The target was a DUF5753 domain-containing protein from Thermomonosporaceae, or possibly a single domain of it.

Target sequence: MNDQERALLQEQYKAWHIRRPPTMKCLVATRLGRPLTQREIYYGLCATLVEDSYELLSEALAHQREIEETL

The starting design was an 80-residue minibinder: MKLVTLEELVNIIDSLEPGKFKVNAVFKKSGSVVVRIKRKGEKEIPYLLKPKRPSERRFAFRFLRFFKEMHKNVSIEFEN

Computed backbone of the complex, before any changes:
Amino acid sequence: MNDQERALLQEQYKAWHIRRPPTMKCLVATRLGRPLTQREIYYGLCATLVEDSYELLSEALAHQREIEETL
Amino acid sequence: MKLVTLEELVNIIDSLEPGKFKVNAVFKKSGSVVVRIKRKGEKEIPYLLKPKRPSERRFAFRFLRFFKEMHKNVSIEFEN
């Protein structure tokens, strides 16, 4: 994931902090705001996502949004 | 042990200076993950992650594996 791809995801998913840690090859998205409730966790919402590519992270973020919209 | 979230653990690991640390991670049968971090010249600190879901445990393994691929002083074990 290059800086432009990260910036595009960050703009698209403003409720998350999206980064590539410099010491490892993974991509990390961390949910901003209040802690998730037990119900939200039960239905599959995650506080932190870890994926190995822009495509996989984008897919994971879209899935999180889908779950959020059905709660 | 110091209880941490996955984000806190990622931040701690990301802060390590290359060549100046040793990291040992143990994935317990209980589902918890114990990550022991030794910085050069300092005492070893054991961190405890209690994953809220199987996915969080999987994410912890994923980021630790990627970290291990880039560094020689990282071990990952699964408790029997």

The target's site combined a loop from Pro21 to Cys26, the nearby strand residues Arg19, Val28 and Thr30, a strand from Thr48 to Glu51 followed by Asp52, and a helical patch at Ile41 and Tyr42. The binder met this surface with two helices and neighboring loops. All structures and binding effects described here were computed, and none was measured. Each round compared one variant with the best design so far, from which it was made.

Round 1 combined R62K/F63L, and the modelled interaction got much stronger. In the binder's second helix, Lys62 kept the salt bridge to target Glu51 and the packing against Val50, but lost arginine's hydrogen bond to the Val50 backbone. Leu63 still touched target Met24, though no longer Val50. Elsewhere, binder Val10 gained contact with target Val28, while binder Phe59 left Thr48. Smaller side chains may have let the helices settle differently, but neither substitution was tested alone. Both were carried forward.

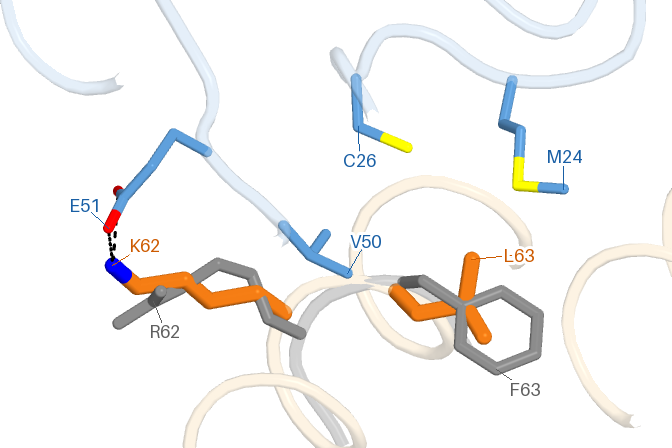
R62K/F63L is shown with old side chains in gray, new ones in orange, and target Met24, Cys26, Val50 and Glu51 in blue. The close-ups each come from a single predicted structure, whose polar contacts are dashed; a bond that most other predictions lack is treated as absent in the text.

In round 2, D14Q was computed to be highly unfavorable. Asp14, in the binder's first helix, had rested against target Pro21 and Pro22 and hydrogen-bonded to the backbone and side chain of Thr23. The longer glutamine kept only the Pro21 contact and bonded to target Arg19 instead, apparently a poor exchange for a hold on the loop.

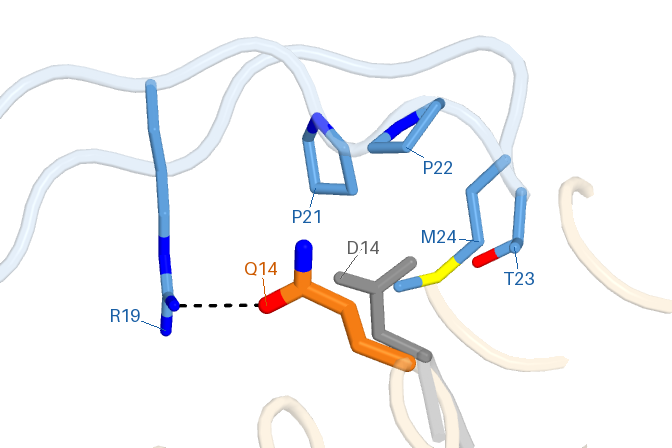
D14Q is shown beside target Arg19, Pro21, Pro22 and Thr23.

Round 3 tried R53K, which made the modelled interaction much weaker. From a binder loop, Arg53 had hydrogen-bonded to the backbone of target Ile41 and Tyr42. Lysine kept the Ile41 bond but traded Tyr42 for the backbone of Gly44 and Leu45, and its packing shifted from Gly44 to Cys46. Preserving the positive charge was evidently not enough.

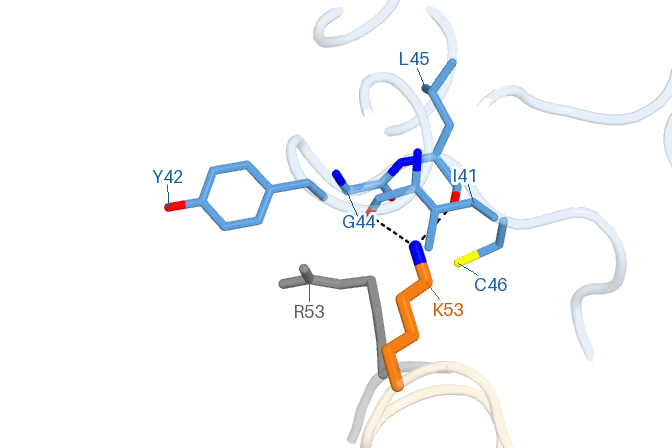
R53K appears with target Ile41, Tyr42, Gly44, Leu45 and Cys46.

With L6F in round 4, predicted binding weakened sharply. Leu6, in the binder's first helix, had touched target Thr48, and phenylalanine reached Val50 as well. Binder Asp14 also gained a salt bridge with target Arg19. These added contacts did not explain the loss.

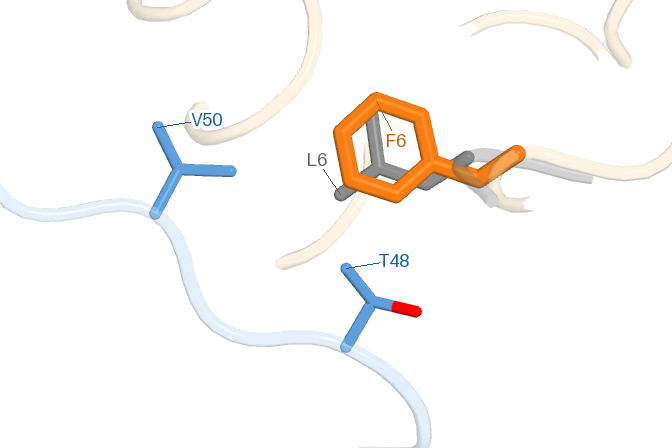
L6F is drawn next to target Thr48 and Val50.

Round 5 introduced E7N, and the modelled interaction got stronger. Glu7, in the binder's first helix, had formed a salt bridge with target Arg19 while packing against and hydrogen-bonding to Thr30. Asparagine preserved the Thr30 contacts and met Arg19 through a hydrogen bond. A shorter, neutral amide may have fitted better, or cost less to remove from water. E7N joined R62K/F63L in the best design so far.

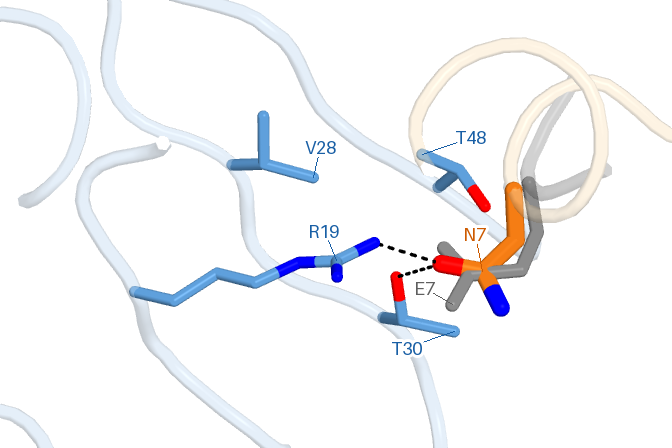
E7N is shown among target Arg19, Val28, Thr30 and Thr48.

The pair F59V/F67I, in round 6, was computed to be very unfavorable. In the binder's second helix, Phe59 had lain against target Leu49 and Val50, and Phe67 against Met24. With both rings replaced, the binder could not be placed reliably. Valine and isoleucine offer less surface and branch close to the backbone, but their effects could not be separated here.

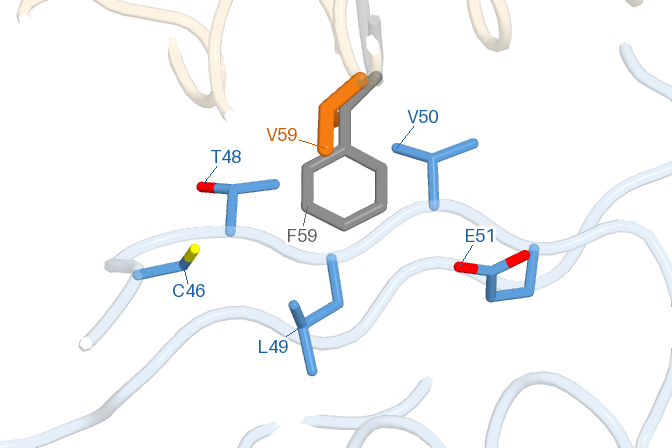
F59V appears beside target Leu49, Val50 and their neighbors.

In round 7, F66Y weakened the modelled interaction. Phe66, in the binder's second helix, had contacted target Lys25, Cys26 and Asp52. Tyrosine kept all of these, reached Val50 and added a hydrogen bond to Asp52. The contacts offered no clear reason for the decline, although a new hydrogen bond need not repay the loss of bonds to water.

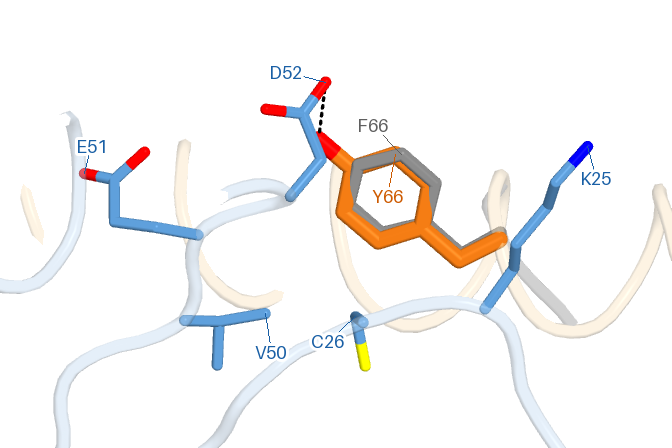
F66Y is drawn with target Lys25, Cys26, Val50 and Asp52.

Round 8 tested F59S, and predicted binding became far weaker. Where binder Phe59 had covered target Leu49 and Val50, serine made no lasting contact. This nonpolar patch of strand probably needed more cover than a small polar side chain could supply.

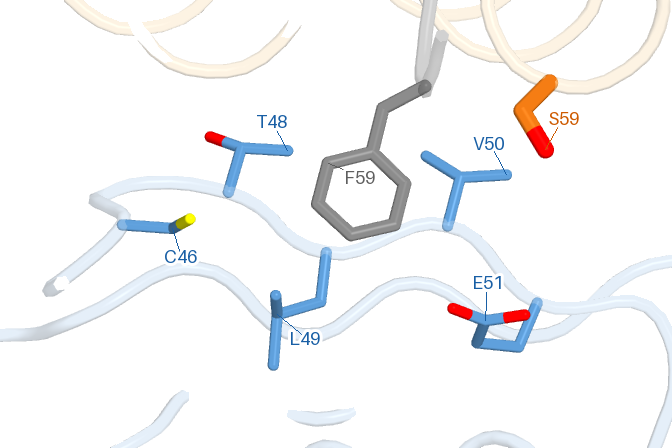
F59S is shown along the target strand from Thr48 to Glu51.

D14S, in round 9, was computed to be unfavorable. Binder Ser14 only grazed target Pro21, Thr23 and Met24, and aspartate's hydrogen bonds to Thr23 were gone. Together with the glutamine result, this suggested that the loop suited aspartate's particular reach and charge, and that polarity alone was insufficient.

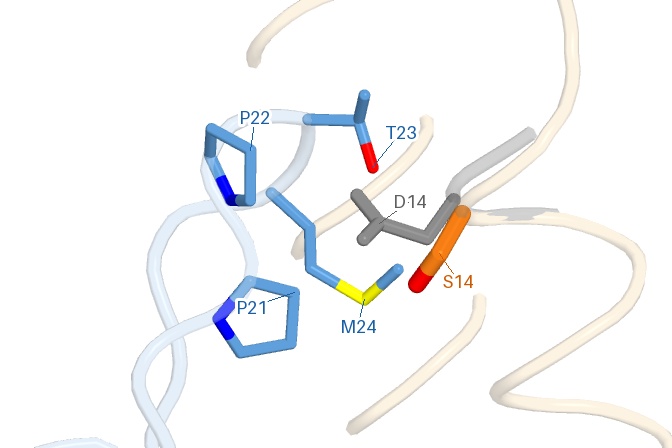
D14S appears against the target loop from Pro21 to Met24.

Round 10 brought F59Y and a much weaker modelled interaction. Binder Tyr59 touched target Val50 and hydrogen-bonded to its backbone, but the Leu49 contact disappeared and the binder sat differently. The ring was retained, so accommodating the polar hydroxyl may have disturbed the fit.

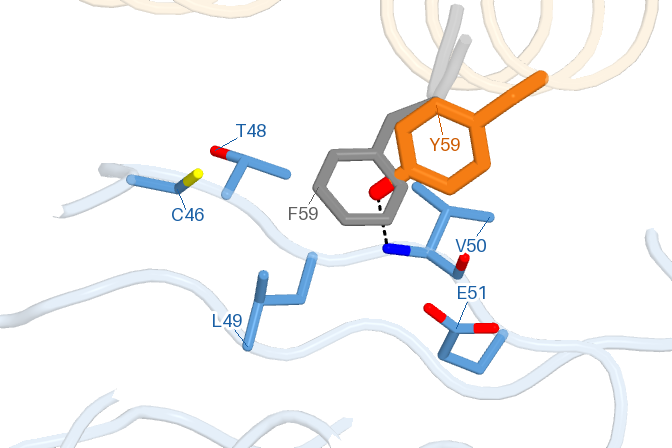
F59Y is drawn near target Cys46, Leu49 and Val50.

For I13R in round 11, the computed effect was strongly unfavorable. Ile13, in the binder's first helix, had nestled against target Met24, whereas the arginine variant had no dependable bound arrangement. A long, charged side chain was probably hard to house beside that nonpolar methionine.

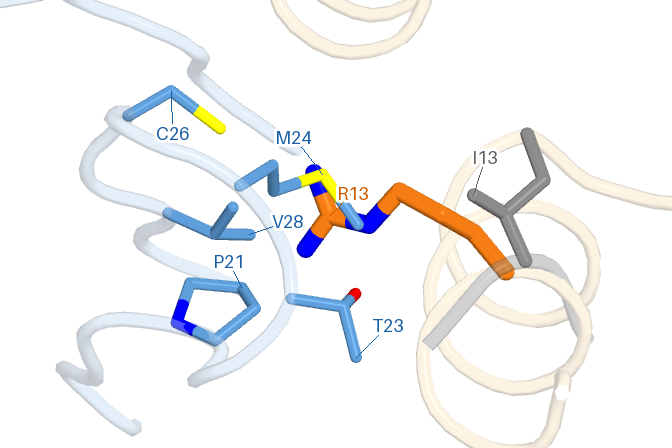
I13R, laid onto the earlier design's pose, is shown with target Met24, Cys26 and Val28.

Round 12 returned to R53K, now alongside E7N, and the modelled interaction again got much weaker. Binder Lys53 once more exchanged the backbone bond to target Tyr42 for bonds to Gly44 and Leu45. As in round 3, binder Phe59 regained contact with target Thr48 without rescuing the variant.

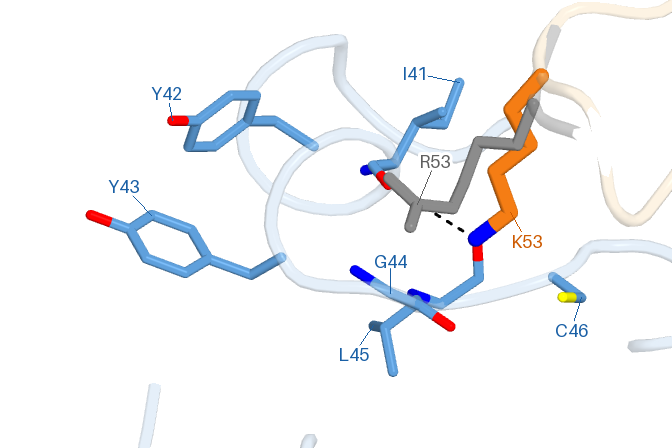
R53K is shown beside the target stretch from Ile41 to Cys46.

In round 13, V10E greatly weakened predicted binding. Val10, in the binder's first helix, had made a nonpolar contact with target Val28. With glutamate there, no trustworthy placement emerged, plausibly because burying a carboxylate against valine is costly.

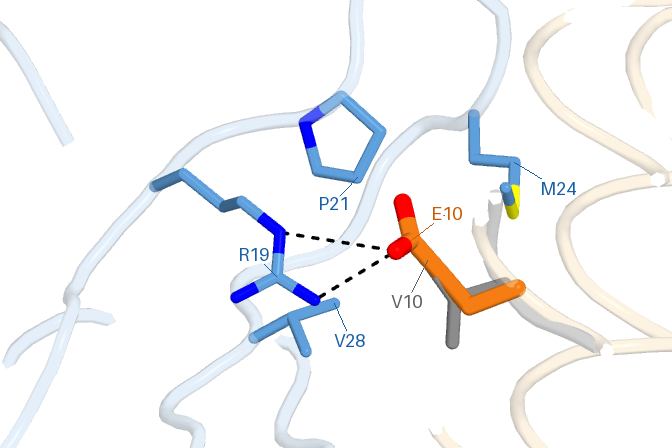
V10E appears with target Arg19, Pro21, Met24 and Val28.

Round 14 paired R53S/F59H, which was computed to be highly unfavorable. Binder Ser53 lost the hold on target Ile41, Tyr42 and Gly44, while His59 left Leu49 and merely brushed Val50 and Glu51. The binder also changed position. Both patches lost contacts together, so neither substitution could take the blame alone.

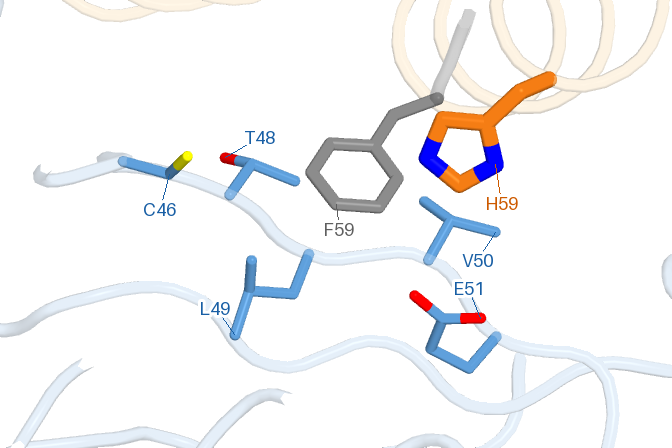
F59H is drawn with target Leu49, Val50 and Glu51.

With R53Y/F59T in round 15, the modelled interaction got far weaker. Binder Tyr53 still touched target Ile41, but hydrogen-bonded to the backbone of Ala47 in place of Ile41 and Tyr42. Thr59 kept Val50 and lost Leu49, and binder Lys52 came away from target Ile41. The result matched other losses of Phe59, though the tyrosine may also have contributed.

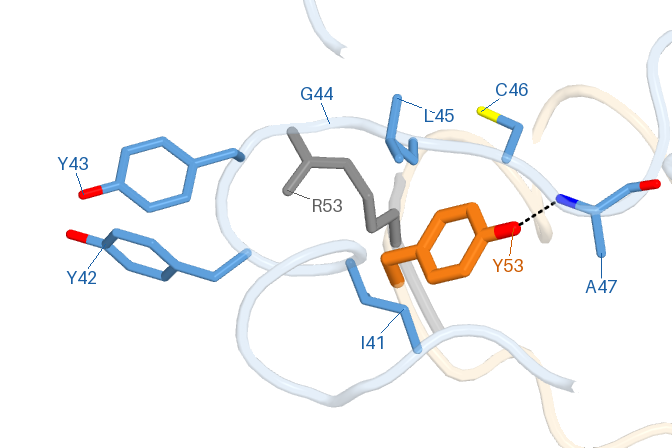
R53Y is shown along the target stretch from Ile41 to Ala47.

Round 16 tested F66S, and the modelled interaction got much stronger. Binder Ser66 stayed against target Lys25 and Cys26 but gave up Asp52, which now formed a salt bridge with binder Arg65. Removing the ring may have opened the way for this charge pair, a reading consistent with the bulky tyrosine's failure to help. F66S was carried forward.

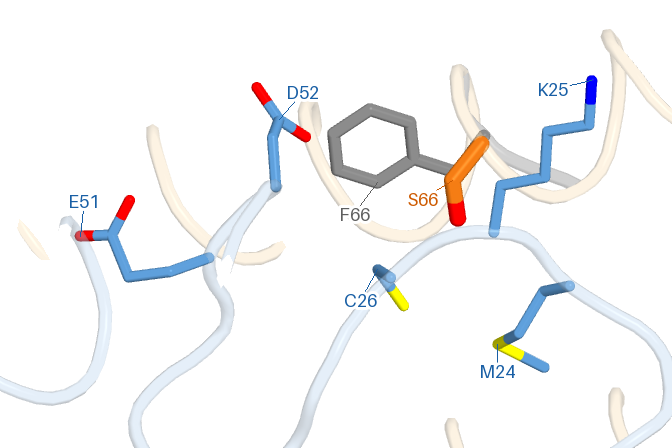
F66S appears beside target Lys25, Cys26 and Asp52.

In round 17, R53L left predicted binding essentially unchanged. Binder Leu53 kept the packing against target Ile41 and Gly44 without arginine's backbone hydrogen bonds. In this background, at least, neither those bonds nor the charge seemed essential. The shared packing, which lysine had altered, may have mattered more. Arg53 was retained.

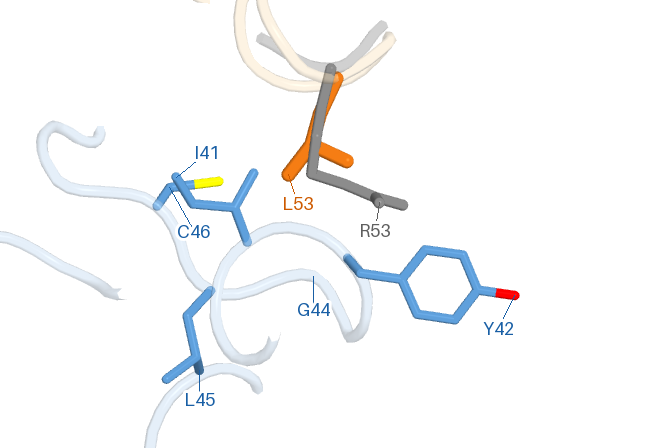
R53L is drawn with target Ile41, Tyr42 and Gly44.

The best design overall was the round 16 variant, carrying E7N/R62K/F63L/F66S. Its interface was predicted with confidence, and its modelled interaction was much stronger than that of the starting design.

Final sequence: MKLVTLNELVNIIDSLEPGKFKVNAVFKKSGSVVVRIKRKGEKEIPYLLKPKRPSERRFAFKLLRSFKEMHKNVSIEFEN

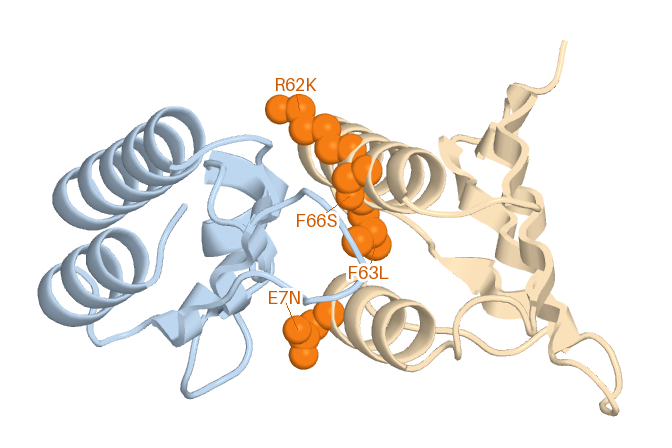
The whole final complex is shown with the target in pale blue, the binder in pale orange, and side chains that differ from the start as orange spheres.

Taken together, the predictions favored a nonpolar center, with binder Phe59 on target Leu49 and Val50, Val10 on Val28, and Ile13 on Met24, which binder Leu63, Phe67 and Met70 also touched. Around it they favored well-matched polar groups: binder Asp14 at target Thr23, Asn7 at Arg19 and Thr30, and a small serine at position 66, with Arg65 reaching Asp52. Binder Lys62, facing target Glu51, was supported only in combination with Leu63. Position 53 accepted arginine or leucine against target Ile41 and Gly44.

On the binder side, the predictions argued against glutamate at position 10, arginine at 13, aromatic bulk at 6 or 66, lysine at 53, glutamine or serine at 14, and smaller or more polar replacements for Phe59.